Side-chain substitutions in a minibinder against an Algibacter DUF4168 protein

Target, the DUF4168 domain-containing protein from Algibacter (possibly a single domain of it): MKHLLLTICLLLVANIGAQNLTEKQKEREKNKVKIYTPDEYDNLQIAFREGVDAMKLSEDKLEQYDAIVLKYVSKMVRLNDKDQGNSPEEVKIKFSENIDQMNAEVKEMLSPKEYVMHLENIHKIVYSVNTRLEKLVKE

Starting binder, 66 residues: DDDDDEEVAEARARLQPLYQRLFGDDDVDDDFDDEIESFRSRLKSPAARKLYREFIREIIRSLMFF

Folding the sequences together gives this model.
């Protein structure tokens, strides 16, 4: 069942106007300013999901949590792209604002213990992102 | 089963516009998570709910870092 669901999810992605999305994805990749190697990116994603698993949220809470995370990740993912017109200062400010808003929203649906674990997870990522963004500013 | 296939197909059809919104240049507004939860609440079968969860997690993985 799990492999079937993953296969269906991947097919859904492939079937969503694949031709048009492929061109958009190529254009977004051209504009992406990479701050991680592929291995570093994978390791951060694994670490994030392991931290979320450790929170031991019920299925309903986990679905709510992931919806909030998705909202804010969607607002943040392109902030540093070449075609977005943000200065390094604007990227830093907008990234911080989105993290603060995400934290405020998850706080409303997490227990205090769960929220502390969320903050521990997200602060590691935020520190890493900010460190890499600062290195890009050096001339 | 035919019923499971229909529910999965319906879930796929409802997830397609979400995917295009997230990977297009469309804005994600403050009501986005409420829209997602409204969609989720209409899924009736466990198979469709699993598809939703795996889809959302894969999207987060794809979008999370700069």
């Amino acid at each position: 069942m799990k492999h079937l669901l993953l296969t269906i999810c991947l097919l859904l992605v492939a079937n969503i106007g694949a031709q048009n999305l492929t061109e958009k994805q190529k254009e977004r990749e051209k504009n992406k300013v990479k701050i991680y190697t592929p291995d570093e990116y994978d390791n951060l994603q694994i670490a994030f999901r392991e931290g979320v698993d450790a929170m031991k949220l019920s299925e309903d809470k986990l679905e709510q949590y992931d919806a909030i995370v998705l909202k804010y990740v969607s607002k943040m993912v392109r902030l540093n792209d070449k075609d977005q017109g943000n200065s390094p200062e604007e990227v830093k400010i907008k990234f911080s604002e989105n993290i603060d808003q995400m934290n405020a929203e998850v706080k409303e649906m997490l227990s205090p213990k769960e929220y502390v674990m969320h903050l521990e997870n997200i602060h590691k990522i935020v520190y890493s992102v900010n460190t890499r963004l600062e290195k890009l500013v050096k001339e | 089963d035919d019923d499971d296939d229909e529910e999965v197909a319906e879930a796929r059809a409802r997830l397609q516009p979400l995917y295009q919104r997230l990977f297009g240049d469309d804005d994600v507004d403050d009501d986005f998570d409420d829209e997602i939860e409204s969609f989720r609440s209409r899924l009736k079968s466990p198979a469709a709910r699993k598809l939703y969860r795996e889809f959302i997690r894969e999207i987060i993985r794809s979008l999370m870092f700069f």

The site is mostly helical. The target offers nonpolar residues such as Leu70, Val77 and Phe95, acidic Glu59, Glu63 and Asp66, and basic Arg28, Lys71 and Lys75. All structures and binding effects here are computed predictions, not measurements. Every substitution is in the binder, and each variant is compared with the parent sequence, the best design up to that point.

1. Problem: What does F66L do at the binder's C-terminus? Solution: Predicted binding is unchanged, and the parent sequence stays. Leucine keeps phenylalanine's contacts with target Leu79, Phe95 and Val129, and reaches Leu133 while giving up Ile35, Asn80 and Val91. This hydrophobic pocket apparently accepts an aliphatic side chain too.

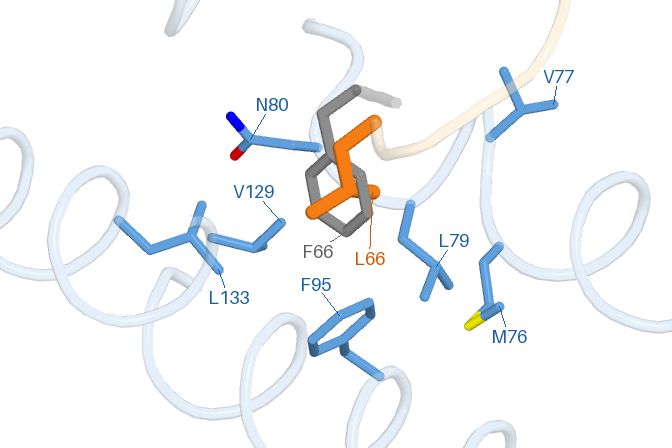
F66L beside target Leu79, Phe95, Val129 and Leu133, with the old side chain gray, the new one orange and target residues blue. These views use one predicted model apiece and draw its polar contacts as dashes; a bond that most other predictions lack is treated as absent in the text.

2. Problem: How does F66K fare at the same position? Solution: It scores below the parent sequence and is dropped. Lysine leaves the pocket and only grazes target Tyr41, probably because burying a charge among nonpolar residues is costly.

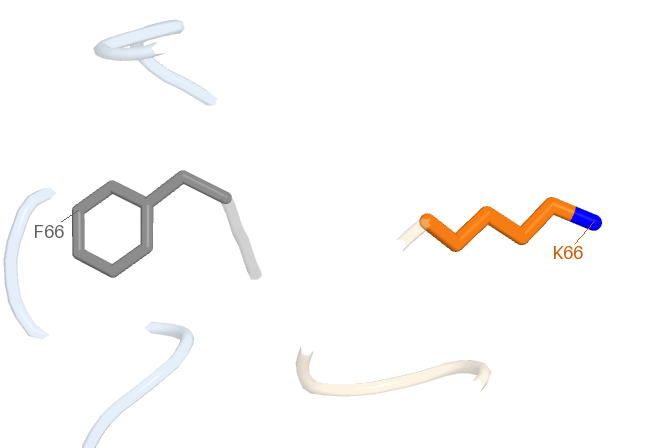
F66K, with the old binder overlaid on the new pose and no target residue near enough to draw.

3. Problem: What follows from Q20S in helix 1? Solution: It is predicted to be harmless but no improvement, so it is not kept. Gln20 rests against target Leu21, whereas serine has no steady partner, suggesting that this contact contributes little.

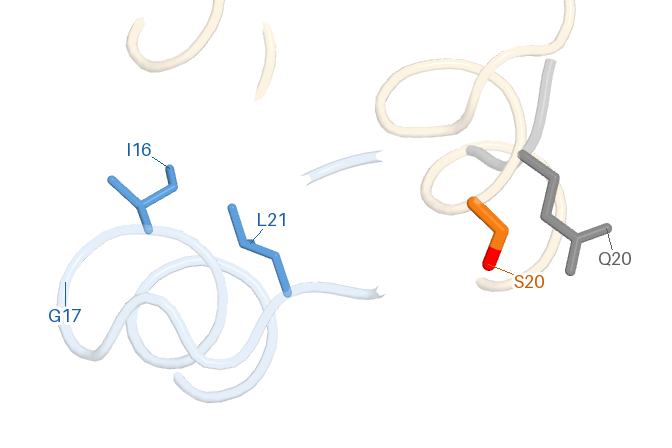
Q20S near target Ile16, Gly17 and Leu21.

4. Problem: How does V28Q+K50W+E54Q compare? Solution: Predicted binding is reduced, and the set is discarded. The binder adopts a different pose, losing the contacts of Val28 with target Ser74 and Lys75 and of Lys50 with target Leu5. Gln54 merely brushes target Val73. No single substitution can be blamed.

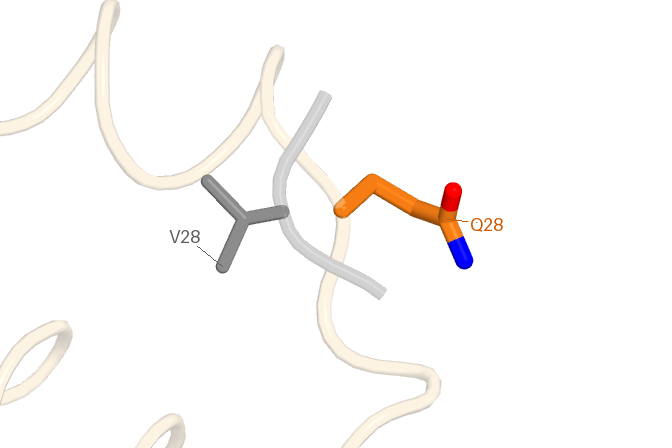
V28Q, with the old binder overlaid on the new pose and no target residue within drawing range.

5. Problem: What is the effect of L22K in helix 1? Solution: It is predicted to be severely damaging and is rejected. Leu22 lies against target Leu70, while lysine hydrogen-bonds to target Ser74 instead. The pose shifts, and binder Asp30 loses its salt bridge to target Lys75. The new polar contact seems a poor trade for nonpolar packing.

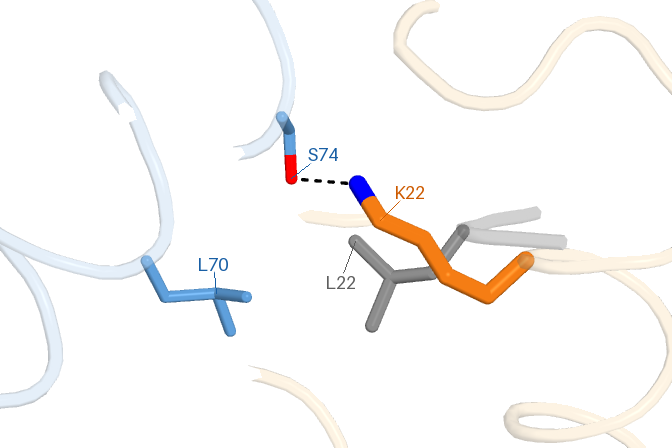
L22K with target Leu70 and Ser74.

6. Problem: What happens with V28I+D33F+I56L? Solution: The variant scores above the parent sequence and replaces it. Phe33 trades aspartate's salt bridge with target Lys71 for packing against Leu70 and Lys71, whose long aliphatic stem suits a ring. Leu56 touches target Glu63, Asp66 and Ala67, where isoleucine touched Asp66 and Leu70. Ile28 loses valine's contacts. The new packing may explain the gain, but the credit cannot be divided.

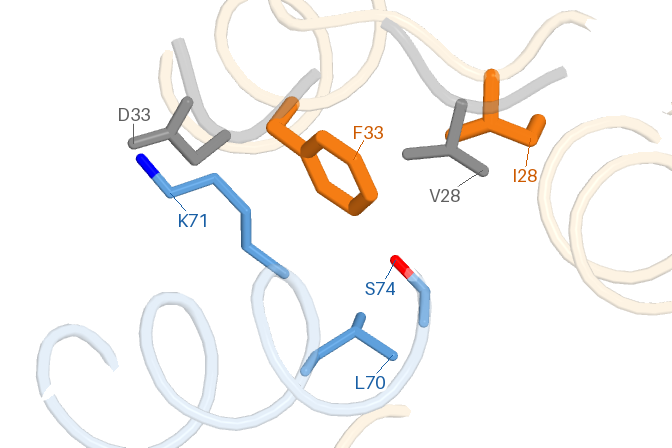
D33F and V28I near target Leu70, Lys71 and Ser74, with the old binder overlaid on the new pose.

7. Problem: What does Y52W do in helix 3? Solution: It is predicted to diminish binding, so tyrosine stays. Tyr52 packs against target Glu63, but tryptophan hardly reaches that residue, and binder Leu56 loses contact with it too. The larger ring may fit poorly here.

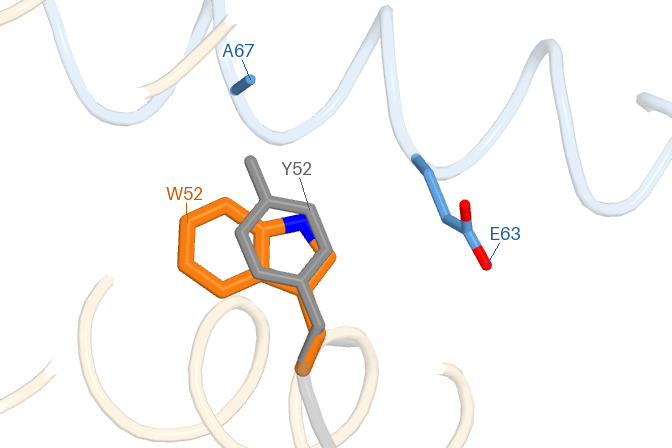
Y52W beside target Glu63 and Ala67.

8. Problem: How does L63A fare at the end of helix 3? Solution: It is predicted to be advantageous and joins the parent sequence. Alanine keeps leucine's contact with target Val77 and exchanges Ser74 for Val73. Binder Phe33 now reaches target Ser74, and Leu56 reaches target Leu70, although Leu22 loses that partner. A small side chain may let the helices settle closer.

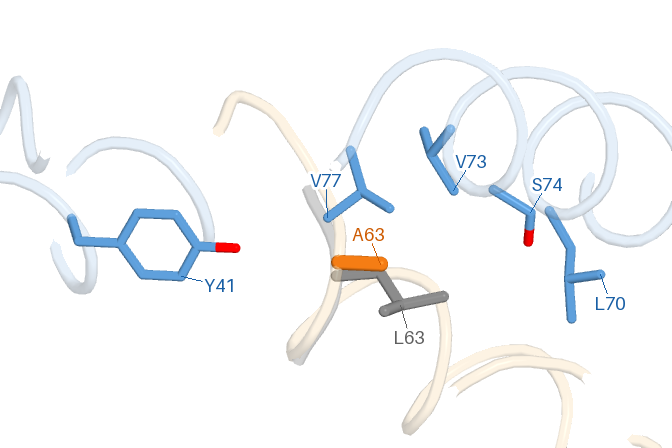
L63A among target Tyr41, Leu70, Val73, Ser74 and Val77.

9. Problem: What comes of R49N+R61K+F65Y? Solution: The combination is predicted to be harmful and is set aside. Binder position 49 has no steady contact either way, and Lys61 lacks arginine's backbone hydrogen bond to target Tyr41. In a shifted pose, Tyr65 leaves phenylalanine's partners, target Tyr36, Leu44 and Ile125, and hydrogen-bonds to Lys34 and Asp42. Lost hydrophobic packing is a plausible cause, though it is not isolated.

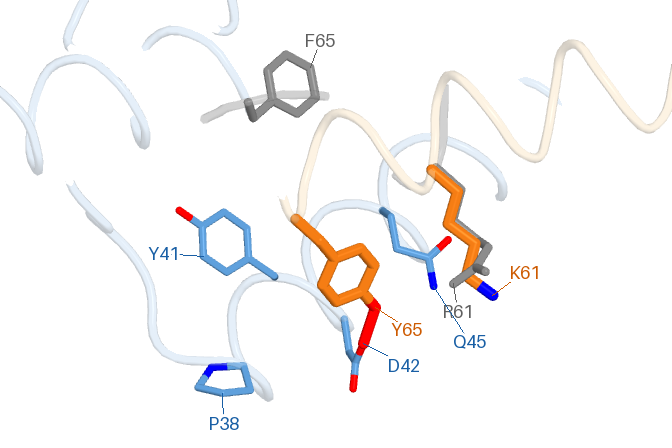
F65Y and R61K near target Tyr41, Asp42 and Gln45, with the old binder overlaid on the new pose.

10. Problem: How does R40Q in helix 2 compare? Solution: It scores far below the parent sequence and is dropped. Arginine's salt bridge with target Glu63 becomes a neutral hydrogen bond. Binder Arg49 pairs with that glutamate instead, yet the positive charge appears to be needed at position 40 itself.

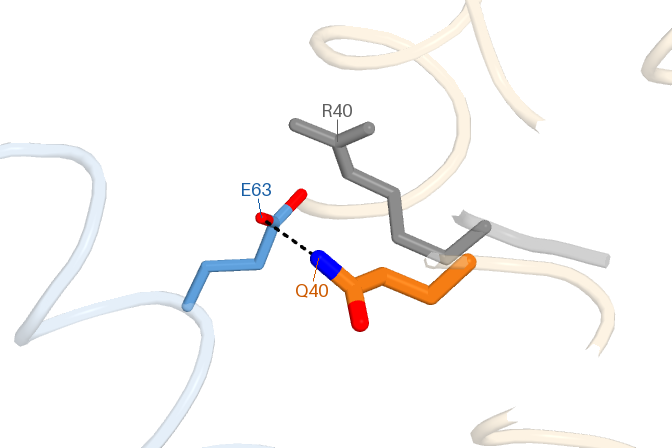
R40Q facing target Glu63.

11. Problem: What follows from L56V? Solution: Predicted binding is reduced, so leucine remains. Valine retains target Asp66 and Leu70 but loses Glu63 and Ala67, and binder Tyr52 also parts from Glu63. Valine is probably too short to span this surface.

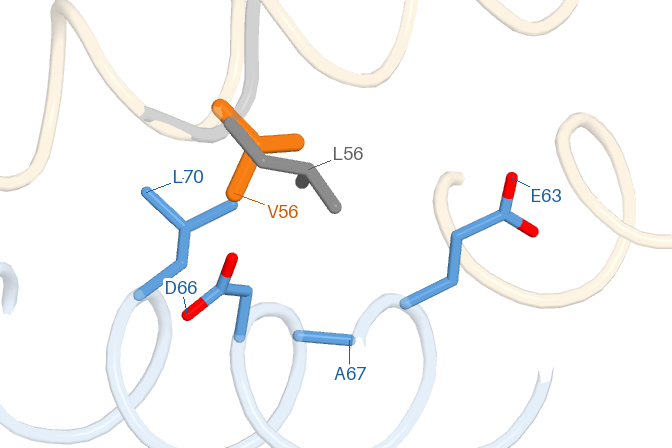
L56V against target Glu63, Asp66, Ala67 and Leu70.

12. Problem: What does F33V+E54R+F66Y do? Solution: It is predicted to be very harmful and is rejected. Val33 keeps only target Lys71, losing Leu70 and Ser74, while binder position 54 still has no steady partner. The pose shifts, and Tyr66 lies outside the hydrophobic pocket, against target Lys32, Lys34 and Tyr41. Either the lost ring or the added hydroxyl could be responsible.

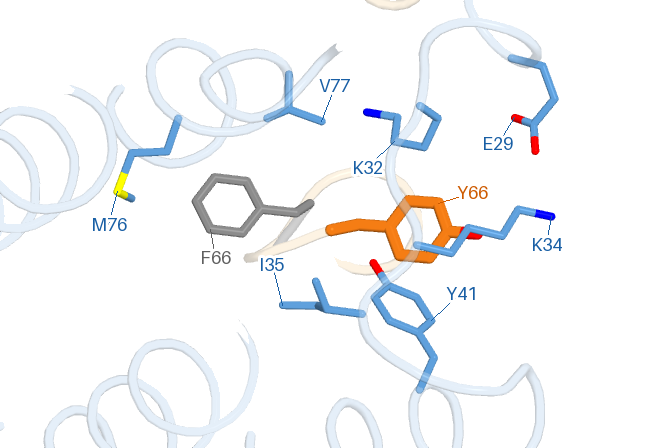
F66Y with target Lys32, Lys34, Ile35, Tyr41, Met76 and Val77.

13. Problem: How does Y52F+E54K+F65L fare? Solution: Predicted binding is greatly reduced, and none of these is kept. Phe52 loses tyrosine's contact with target Glu63, and Lys54, like the glutamate before it, finds no steady partner. With the pose shifted, Leu65 abandons target Tyr36, Leu44 and Ile125 and only skims Tyr41 and Gln45. The individual effects cannot be separated.

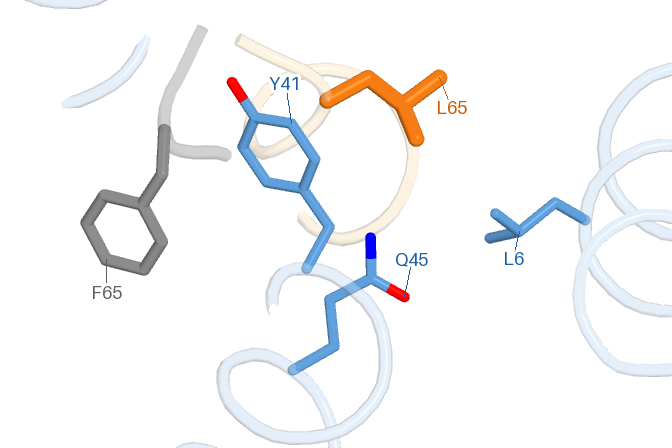
F65L near target Tyr41 and Gln45, with the old binder overlaid on the new pose.

14. Problem: What is the effect of F65Q alone? Solution: It is predicted to be damaging, so phenylalanine stays. Glutamine gives up the same hydrophobic partners for packing against target Tyr41 and a backbone hydrogen bond to Lys32. Every variant altering binder Phe65 loses this patch and shifts the pose, suggesting that the plain aromatic ring helps seat the binder.

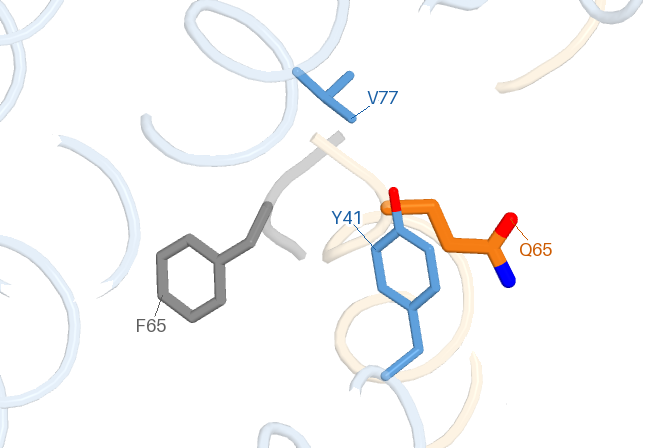
F65Q near target Tyr41 and Val77, with the old binder overlaid on the new pose.

15. Problem: What happens with E58V in helix 3? Solution: It is predicted to be tolerated without benefit, and the parent sequence stands. Glutamate has no steady target contact, and valine only grazes target Val13 and Ala14, so the position seems peripheral.

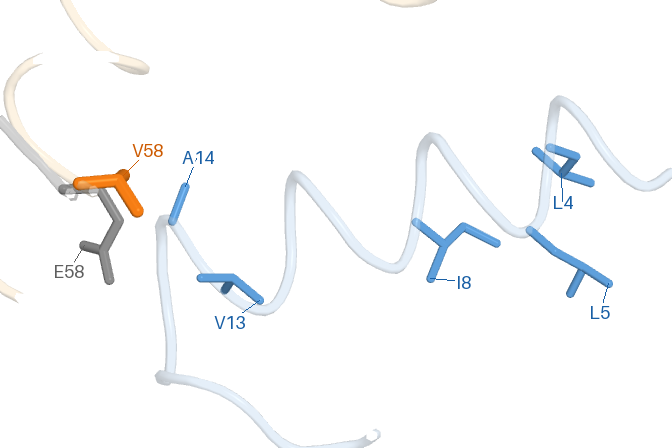
E58V near target Val13 and Ala14.

16. Problem: How does L22D compare? Solution: It scores far below the parent sequence and is discarded. Leu22 now only brushes target Arg28 and Ser74, while aspartate makes a backbone hydrogen bond to Arg28. The pose shifts, separating binder Leu56 from target Leu70 and binder Ala63 from target Val77. Since both charges fare badly here, leucine may support the binder's own packing.

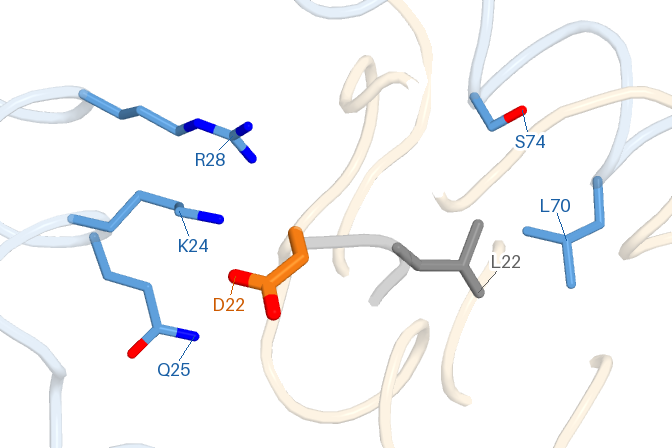
L22D with target Gln25, Arg28, Leu70 and Ser74.

17. Problem: What does R53L do in helix 3? Solution: It is predicted to diminish binding sharply and is not adopted. Arg53 forms salt bridges with target Glu59 and Glu63, which leucine cannot replace. The lost charge pairing is a likely cause, but the variant's placement is too uncertain to interpret its contacts.

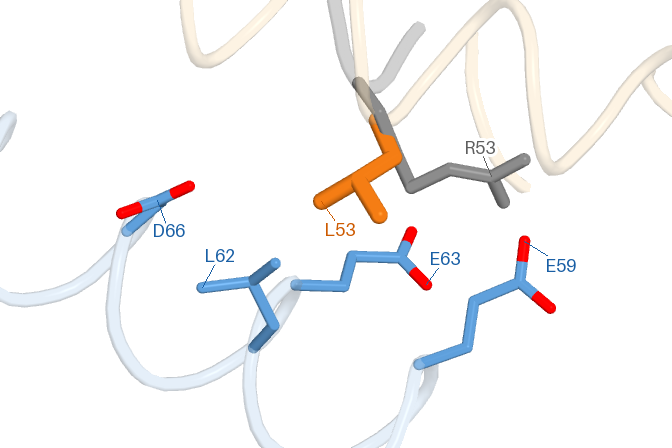
R53L beside target Glu59, Leu62, Glu63 and Asp66.

18. Problem: What comes of P17E in helix 1? Solution: It is predicted to boost binding and is carried forward. Neither side chain steadily touches the target, so direct contacts do not explain the gain. Removing proline may steady the helix, and binder Asp26 gains a salt bridge with target Arg28.

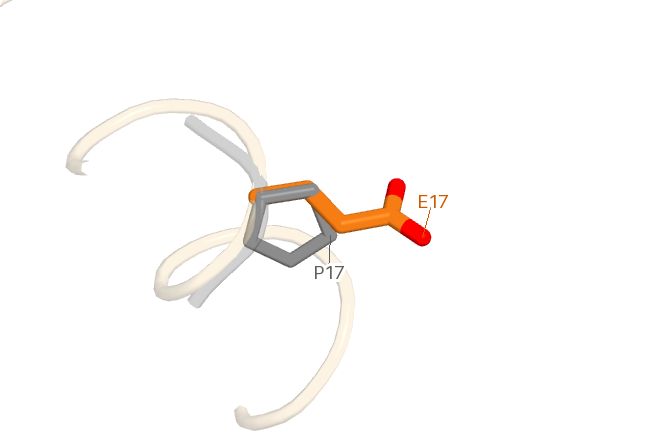
P17E, with no target residue close enough to draw.

The best design overall carries P17E+V28I+D33F+I56L+L63A. It scores far above the starting binder, with a confidently predicted interface.

Final binder: DDDDDEEVAEARARLQELYQRLFGDDDIDDDFFDEIESFRSRLKSPAARKLYREFLREIIRSAMFF

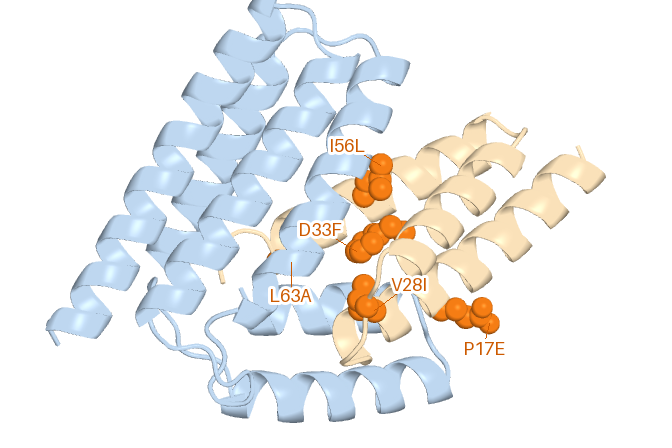
The final complex, with the target pale blue, the binder pale orange and side chains that differ from the start as orange spheres.

For this target, the predictions favor a hydrophobic binder tail and positive charge facing the acidic patch. Binder position 66 suits phenylalanine or leucine in the pocket around target Leu79, Phe95 and Val129, and position 65 suits phenylalanine against target Tyr36, Leu44 and Ile125. Binder Arg40 and Arg53 pair with target Glu63, and Arg53 also with Glu59.

Between these regions, the models prefer binder Leu56 across target Glu63 to Leu70, Tyr52 beside it, and a small Ala63 against target Val77. Binder Phe33 covers target Leu70 and Lys71, though its benefit is not isolated. In helix 1, Leu22 and Glu17 are favored, possibly for the binder's own structure, while binder positions 20 and 58 appear permissive.

The predictions argue against charge at binder positions 22 and 66, a polar side chain at 65, loss of charge at 40 or 53, tryptophan at 52 and a shorter side chain at 56.